# Designing an antibody against a Calx-beta domain protein

The target is a Calx-beta domain-containing protein from a Gemmatimonadaceae bacterium, possibly one domain of it.

Target sequence: MEISATQLAAGSQMYSVTYSVTATGEADVTSVEYTDASGDAISLSDVSLPWELTFIASGGATVALTAEGTVDGKLLIEYTASDSAGSNRSSNRSCTR

The binder is an antibody Fv, with heavy and light chains each numbered sequentially.

Starting design: VH: QVQLVQSGAEVKKPGSSVKVSCKASGGNLIGYPASWVRQAPGQGLEWMGWIFPYYRKTNYAQKFQGRVIITADESSNTAYMELNSLKSEDTAVYYCAKSLGFSPYGGGISLNDGLYIWGQGTMVTVSS VL: DIVLTQTPLSLPVSLGDQASISCRSSQSLLDSNGNTYLHWYLQKPGQSPKLLIYKVSNRFSGVPDRFSGSGSGTDFTLKISRVEAEDLGVYFCSQTLHEQRATFGAGTKLELK

A model of the two together, with the target as the first chain:
């Protein structure tokens, strides 16, 4: 499952971006792919939960997160992006087996 | 993809200083902690310090406190490591390396990921 | 500083062997958020170190699945299920628990018998 690629608002503002993958049950996350601050796709295999990563991105940067695997319960993926003025945006997606 | 390219090898005399550069391309240094790590010939890895340019924060290993200065120039996308009062035991390959991200905690910044991208290394030889 | 003790310092193997490398920390690498900040690197001769596994067990997809990391608290292990020629080199564990004081283990040389 994935969160669709989204651009942060253009401008000179910087954002603190956090990606996370969590589960409420047994999960076997075979891959996580995310877009970093430079726009590069970074891929991880056999990811232990909970998983999170934070980085600083410029305005206009793309955020994207994909996780693949199985879960006995609920698997939640999300991003949050906060600028220096405290404005937030986020997106998440959950699935059950 | 981000690449880190370091300045060339240097030969120095004891008591002098060296300044090694690390230029990023294909990405920006400002949003990541960047570390400096050295390796003496035939020896292991020794962490020296890091800089997080966005927060203008630096951190140095106790062994190097007072002798090392780590800086960054955002306009040239380059980090620098300067080591002063060189001794023969400072002969080593000096690496810059970038982590994937960081963990904010309690108003601080924790370097919680491994060093994902490494420069090619810069040999610094200190000899009389 | 947090001291990381690797054992063994030299590990002679035959190709196809299972290999196991230990890293012990002078204090717990677990933080209050449940994260454990222990990482593994391979350095091949003449090359920069390469990150294999971060935070105990998270393997990059370009790293073969014969590599696995495990452990908790102060005791950590890197296992290679079937050693191949490309796996030879020096393995380092590293910790990044405190924002100020990252450290490395002394290294374990994986070499042919």
């Amino acid at each position: 499952m994935e969160i669709s690629a989204t651009q942060l608002a253009a401008g000179s503002q910087m954002y603190s971006v956090t990606y996370s993958v969590t589960a409420t049950g047994e999960a076997d996350v075979t891959s996580v792919e995310y877009t970093d601050a430079s726009g590069d796709a970074i891929s991880l295999s056999d990811v232990s939960l909970p998983w999170e990563l934070t980085f600083i991105a410029s305005g206009g940067a793309t955020v994207a997160l994909t996780a693949e695997g199985t879960v006995d319960g609920k698997l939640l993926i999300e991003y949050t992006a906060s600028d220096s003025a405290g404005s937030n945006r986020s997106s998440n997606r959950s699935c059950t087996r | 993809q981000v690449q880190l390219v370091q300045s060339g090898a240097e030969v120095k005399k004891p008591g002098s200083s060296v300044k090694v550069s690390c230029k990023a391309s294909g990405g920006n240094l400002i949003g990541y902690p960047a570390s400096w790590v050295r390796q003496a010939p035939g020896q292991g890895l020794e962490w020296m310090g890091w800089i997080f340019p966005y927060y203008r924060k630096t951190n140095y290993a106790q062994k190097f406190q007072g002798r090392v200065i780590i800086t960054a120039d955002e306009s040239s996308n380059t980090a620098y490591m300067e080591l002063n009062s060189l001794k023969s035991e400072d002969t080593a390959v000096y690496y810059c390396a970038k982590s994937l991200g960081f963990s904010p905690y309690g108003g601080g910044i924790s370097l919680n990921d491994g060093l994902y991208i490494w420069g090619q290394g810069t040999m610094v030889t200190v000899s009389s | 500083d947090i001291v990381l003790t690797q054992t063994p310092l030299s590990l002679p193997v035959s190709l196809g062997d299972q290999a196991s490398i230990s890293c012990r920390s002078s204090q717990s690498l677990l933080d209050s958020n449940g994260n454990t900040y222990l990482h593994w690197y391979l350095q091949k001769p003449g090359q920069s170190p390469k990150l294999l596994i971060y935070k105990v067990s998270n393997r990059f997809s370009g790293v073969p699945d014969r590599f696995s990391g495990s452990g908790s608290g102060t005791d950590f292990t890197l296992k290679i299920s079937r050693v191949e020629a490309e796996d030879l080199g020096v393995y380092f564990c590293s910790q990044t628990l405190h924002e100020q004081r990252a450290t490395f283990g002394a290294g374990t040389k994986l070499e042919l018998k």

The site is mostly strand: target M14, S16, Y34 and much of the stretch from D36 to I56, with its intervening loops. All structures and binding changes here are computed, and none has been checked by experiment. Each trial is compared with the working design, the best so far, and its substitutions are kept only if they improve on it.

## Trial 1

Q: Heavy G31 grazes target I56, and light S61 rests against target S43. Would heavy G31K with light S61P be a gain or a loss for binding?

A: A large predicted loss, with no reliable pose. Lysine may need more room than position 31 offers, or proline may distort CDR-L2.

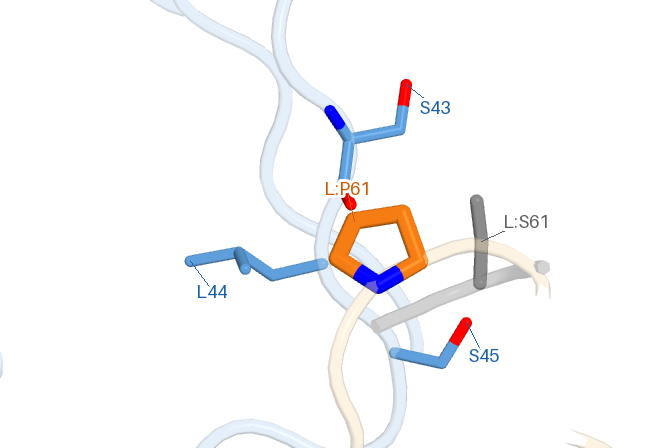
Light S61P, overlaid on the earlier pose, beside target S43, L44 and S45, with old side chains gray, new ones orange and target residues blue. Dashes in these pictures mark polar contacts in a single prediction; the text follows the consensus of the predictions, so the two can differ.

## Trial 2

Q: Heavy G101 brushes target L53 and T54, and heavy D113 brushes L53. Is heavy G101W with D113A predicted to be an improvement?

A: No, a long step backward. The binder cannot be placed confidently, perhaps because tryptophan crowds CDR-H3 against the target strand.

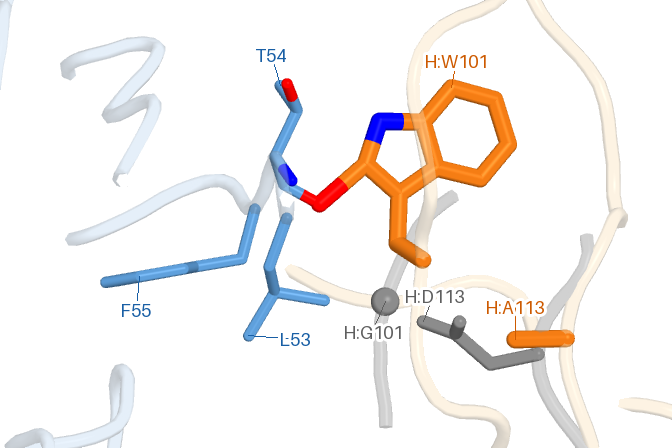
Heavy G101W and D113A near target L53, T54 and F55.

## Trial 3

Q: Heavy P104 skims target T54, while light Y54 packs against target L44 and hydrogen-bonds to W51. Should we worry about heavy P104L with light Y54F?

A: No, predicted binding hardly moves. Leucine finds no lasting contact, and heavy Y116 leaves target I42. Phenylalanine keeps the L44 packing without the W51 bond, suggesting that the ring matters more than the hydroxyl.

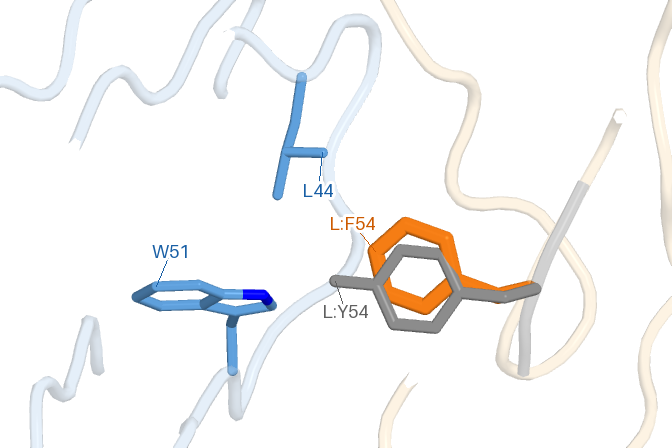
Light Y54F beside target L44 and W51.

## Trial 4

Q: In the heavy chain, G26 grazes target S38, I30 has no stable contact, F52 leans on target I56 and S103 skims target E52. True or false: with G26R, I30L, F52W and S103D, the antibody binds less well.

A: True, far less well in the prediction, and no dependable pose emerges. Aspartate might repel E52, or tryptophan might overfill the space beside I56.

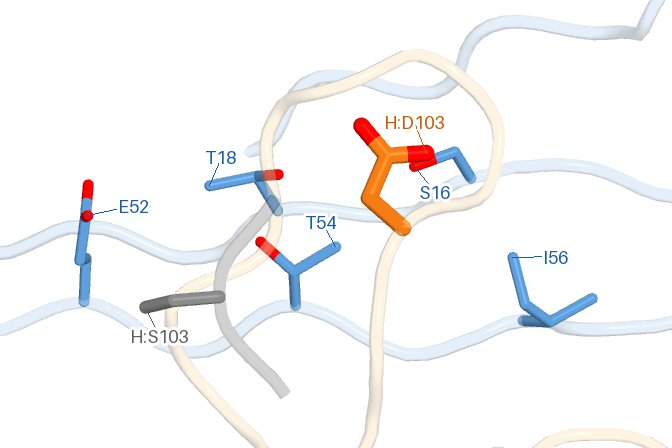
Heavy S103D, overlaid on the earlier pose, with target S16, T18, E52, T54 and I56.

## Trial 5

Q: Heavy P104 skims target T54. Light R59 pairs backbones with target S45 and forms a salt bridge to D46. How would you characterise heavy P104H with light R59T?

A: Neutral for predicted binding. Histidine makes no steady contact, and threonine retains only the backbone bond. The salt bridge seems dispensable, as solvent-exposed ones often are.

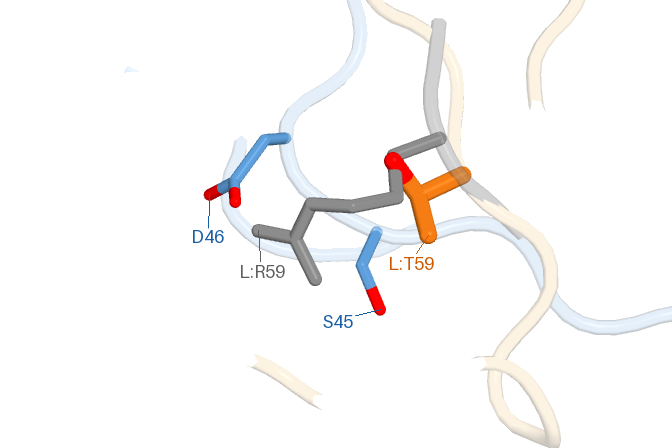
Light R59T beside target S45 and D46.

## Trial 6

Q: Heavy G27 lies just against target S38, and heavy L100 lightly meets target Y34, I42, L53 and F55. Which way does heavy G27F with L100K push binding?

A: Steeply downward in the model, leaving the pose uncertain. Burying lysine's charge among those hydrophobic residues is probably costly, though G27F may contribute.

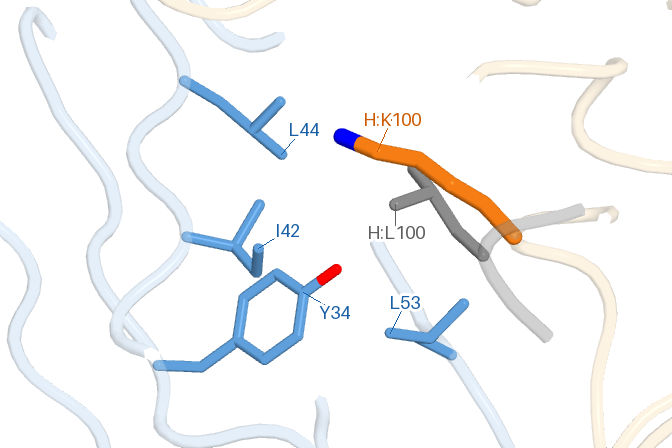
Heavy L100K, overlaid on the earlier pose, among target Y34, I42, L44 and L53.

## Trial 7

Q: Heavy Y54 covers target M14 and I56. Heavy F102 packs along target T54, F55 and I56, pairing backbones with T54. Is heavy Y54A with F102W a gain or a loss?

A: A severe predicted loss, without a trustworthy pose. Alanine removes a ring and tryptophan enlarges one, so either could spoil the fit around I56.

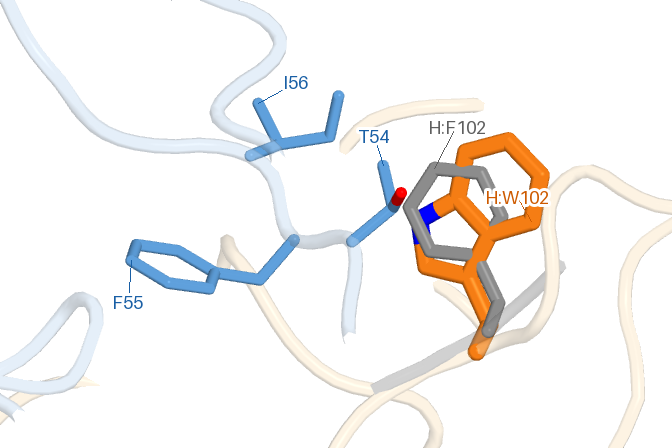
Heavy F102W against target T54, F55 and I56.

## Trial 8

Q: Heavy F52 and F102 both press on target I56, with F102 also reaching T54 and F55. Does heavy F52W with F102I improve on the working design?

A: No, it is predicted to be much worse, with no settled placement. Both replacements are hydrophobic, so this patch seems to care about shape too.

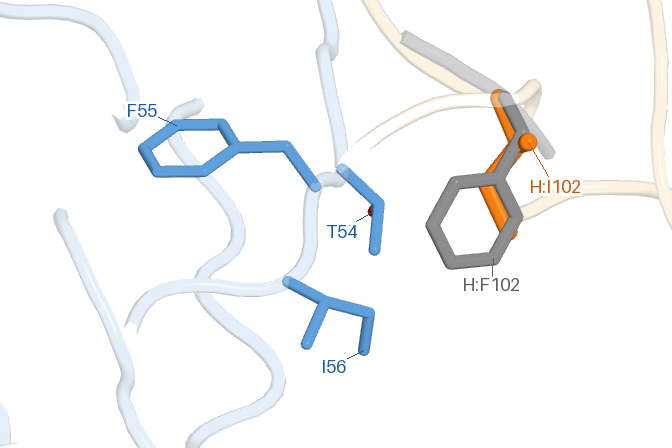
Heavy F102I against target T54, F55 and I56.

## Trial 9

Q: Heavy I30 has no stable contact, G31 grazes target I56, F52 packs against it, and Y116 rests on target I42. Is there cause for concern over heavy I30S, G31R, F52G and Y116R?

A: Yes, binding is predicted to worsen greatly, and the pose is unresolved. Losing aromatic packing while adding charges beside isoleucines is a plausible cause.

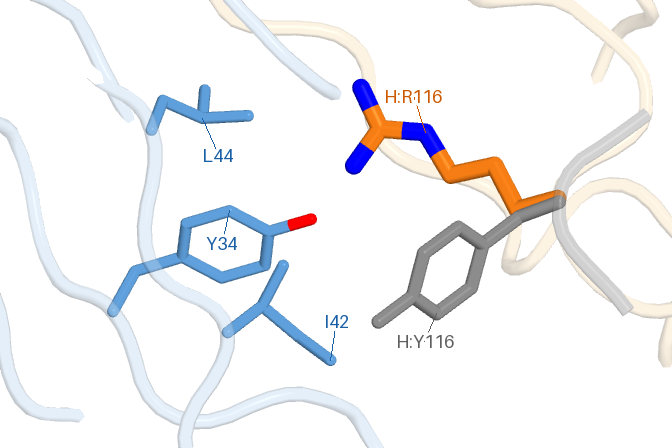
Heavy Y116R, overlaid on the earlier pose, near target Y34, I42 and L44.

## Trial 10

Q: Heavy G31 grazes target I56, heavy Y54 covers M14 and I56, heavy D113 brushes L53, and light F60 sits on L44. True or false: heavy G31A, Y54F and D113H with light F60A weaken binding.

A: True, predicted binding falls. On the heavy side, A31 packs against I56, F54 keeps the tyrosine's partners, and H113 packs against L53 and bonds to the E52 backbone. But light A60 loses L44, while heavy Y116 loses I42, light R59 its S45 bond and light S61 its S43 packing. Shrinking light 60 may loosen that whole flank.

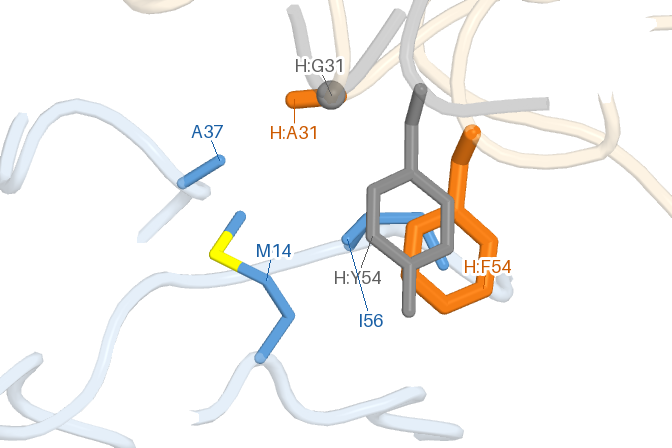
Heavy Y54F and G31A with target M14, A37 and I56.

## Trial 11

Q: Heavy N28 has no lasting partner, heavy G31 and Y55 meet target I56 lightly and firmly respectively, and light S61 rests against target S43. What is the effect of heavy N28Y, G31L and Y55M with light S61T?

A: Unfavourable: predicted binding suffers, and no pose is convincing. A large residue at heavy 31 again accompanies a setback, though never in isolation.

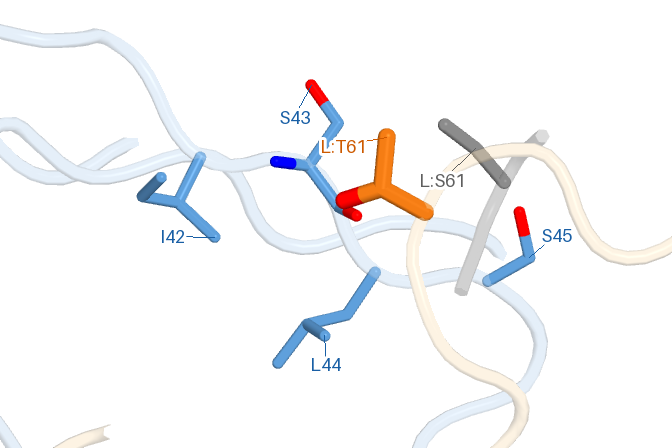
Light S61T, overlaid on the earlier pose, beside target I42, S43, L44 and S45.

## Trial 12

Q: Heavy G31 grazes target I56, heavy S103 skims E52, light N58 bonds to the S48 backbone, and light R101 has no steady partner. Where do heavy G31A and S103G with light N58D and R101Y push binding?

A: Nowhere much, by prediction. Heavy A31 packs against I56, and light D58 keeps the bond and adds V47, while heavy G103 and light Y101 make no stable contact. Light R59 gains packing on S45 as light F60 loses L44, so the changes may cancel.

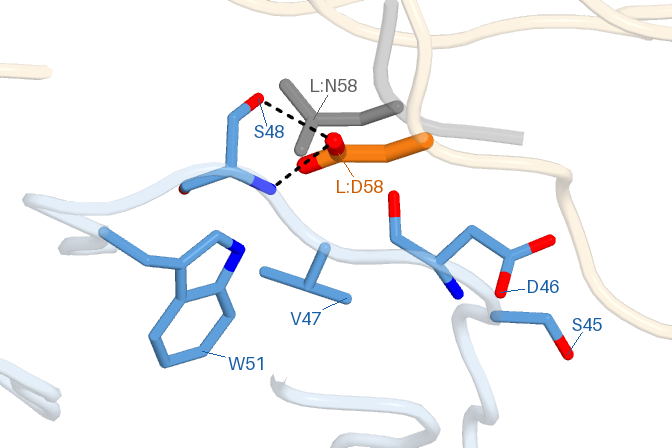
Light N58D with target S45, D46, V47, S48 and W51.

## Trial 13

Q: Heavy P104 skims target T54, and light S57 hydrogen-bonds to target S48. Would heavy P104K with light S57T be a gain or a loss?

A: A large predicted gain, and both join the working design. Heavy K104 packs against T54 and hydrogen-bonds to S16. Light T57 keeps the S48 bond and adds bonds to the D46 and S48 backbones, while light N58 settles against V47. Lysine's long, polar-tipped chain may reach where leucine and histidine could not, and threonine may steady its loop. Their shares cannot be separated.

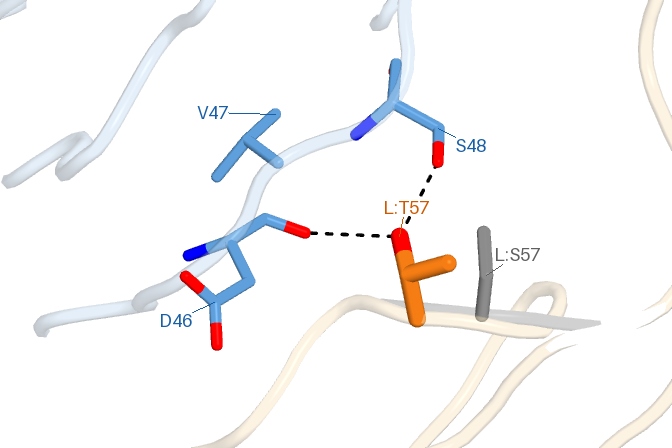
Light S57T beside target D46, V47 and S48.

## Trial 14

Q: Heavy N28 has no lasting partner, and heavy S103 skims target E52. Light N58 meets target V47 and bonds to the S48 backbone, and light F60 now covers I42 and L44. Do heavy N28S and S103T with light N58I and F60I improve matters?

A: Yes, a predicted improvement, and all are carried forward. Light I58 trades the hydrogen bond for packing across L44 and V47, and light R59 gains packing on S45. Light I60 only brushes S43 and L44, heavy S28 grazes S38, and heavy T103 has no steady contact. Isoleucine at 58 plausibly suits its hydrophobic neighbours, but it is not tested alone.

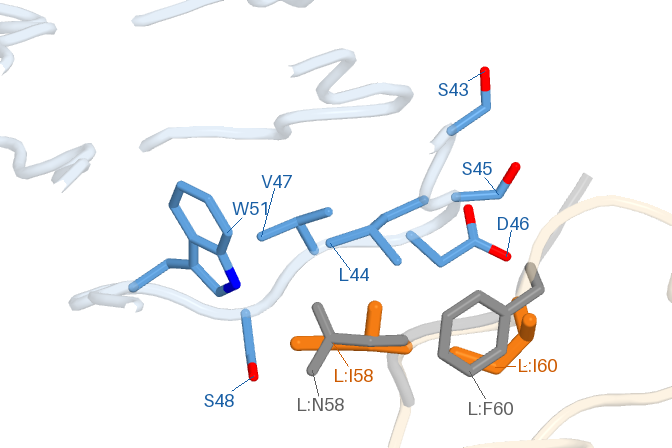
Light N58I and F60I along target S43 to S48 and W51.

## Trial 15

Q: Heavy S99 makes no stable contact, and heavy D113 brushes target L53. Might heavy S99N with D113I wreck binding?

A: No, the prediction is about level. N99 stays uninvolved and I113 only skims E52 and L53, apparently too lightly to matter.

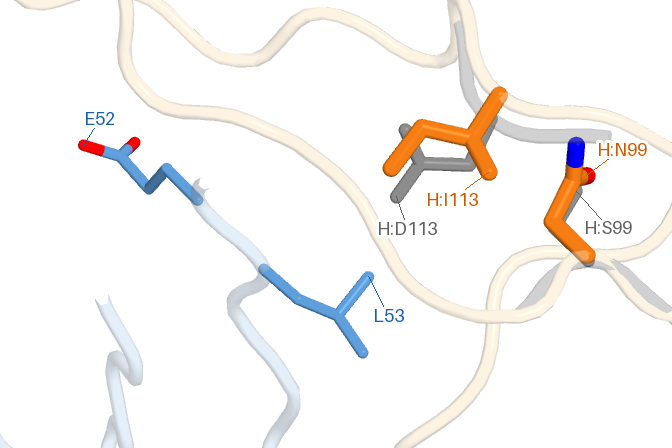
Heavy D113I and S99N near target E52 and L53.

## Trial 16

Q: Heavy G31 now pairs backbones with target I56, and heavy D113 still brushes L53. True or false: heavy G31S with D113I lowers binding.

A: False; it is expected to bind about as well. S31 keeps the pairing and adds a side-chain bond to the I56 backbone, while I113 skims E52 and L53. Heavy G26 gains a backbone bond to target S38, but heavy Y116 loses I42, perhaps offsetting the additions.

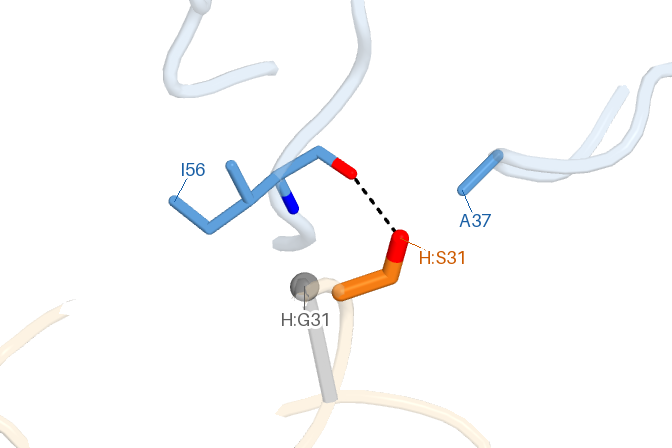
Heavy G31S with target A37 and I56.

## Trial 17

Q: Heavy G31 pairs backbones with target I56, and heavy N112 has no steady partner. How would you describe heavy G31S with N112R?

A: Neutral in the model. The S31 and G26 bonds recur, heavy I30 packs against target M14, and R112 remains unengaged. The contacts do not explain the absence of a gain.

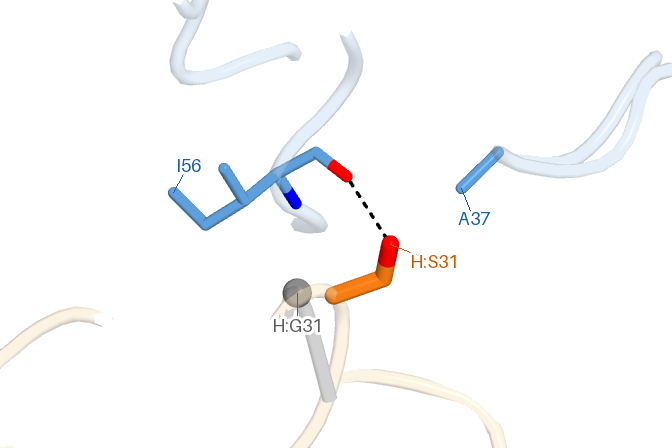
Heavy G31S beside target A37 and I56.

## Trial 18

Q: Heavy I30 grazes target M14, Y54 covers M14 and I56, and Y55 leans on I56. Heavy F102 packs along target T54 to I56 and pairs backbones with T54. Which way do heavy I30F, Y54I, Y55F and F102S push binding?

A: Sharply downward, by prediction. Heavy F30 has no stable contact, while heavy I54 and F55 keep their predecessors' partners. S102 holds the backbone bond but loses all the packing, making the missing ring the likeliest cause.

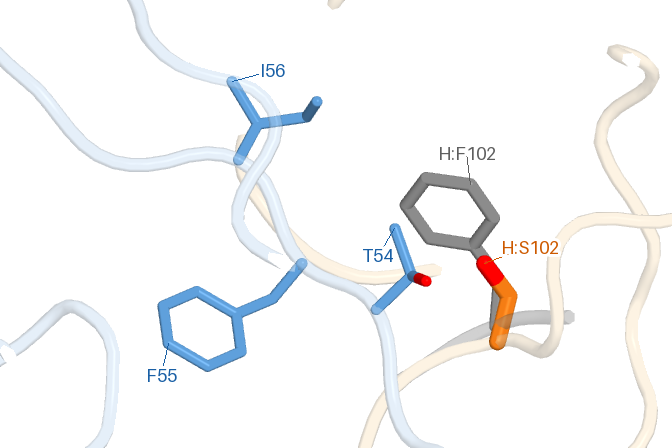
Heavy F102S against target T54, F55 and I56.

## What this target wants

The best design comes from trial 14. It carries heavy N28S, S103T and P104K with light S57T, N58I and F60I, and is predicted to bind far better than the start, in a confidently modelled pose.

Final design: VH: QVQLVQSGAEVKKPGSSVKVSCKASGGSLIGYPASWVRQAPGQGLEWMGWIFPYYRKTNYAQKFQGRVIITADESSNTAYMELNSLKSEDTAVYYCAKSLGFTKYGGGISLNDGLYIWGQGTMVTVSS VL: DIVLTQTPLSLPVSLGDQASISCRSSQSLLDSNGNTYLHWYLQKPGQSPKLLIYKVTIRISGVPDRFSGSGSGTDFTLKISRVEAEDLGVYFCSQTLHEQRATFGAGTKLELK

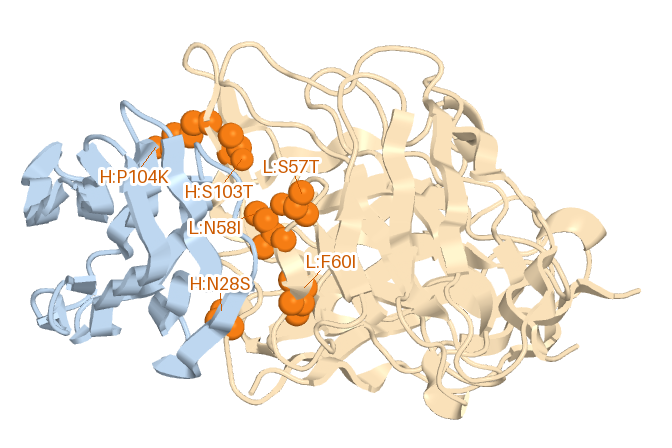
The whole final complex, target pale blue and binder pale orange, with side chains that differ from the start as orange spheres.

The predictions favor aromatic cover around target I56 from heavy F52, Y54, Y55 and F102, with heavy Y32 on target A37 and F55. Every variant replacing heavy F52 or F102 fares much worse, although each has other substitutions too. Heavy 31 appears to need a small residue, and heavy 100 a hydrophobic one.

At the edge of that patch, they favor lysine at heavy 104, reaching target S16. Along target S43 to S48, they favor threonine at light 57, a ring at light 54 and isoleucine at light 58 against L44, and backbone pairing from light R59 and S61. The D46 salt bridge and W51 hydrogen bond look optional.

They argue against bulky replacements for the heavy-chain glycines tested, charges beside hydrophobic target residues, and shrinking light 60 to alanine. Extra contacts alone do not assure better predicted binding.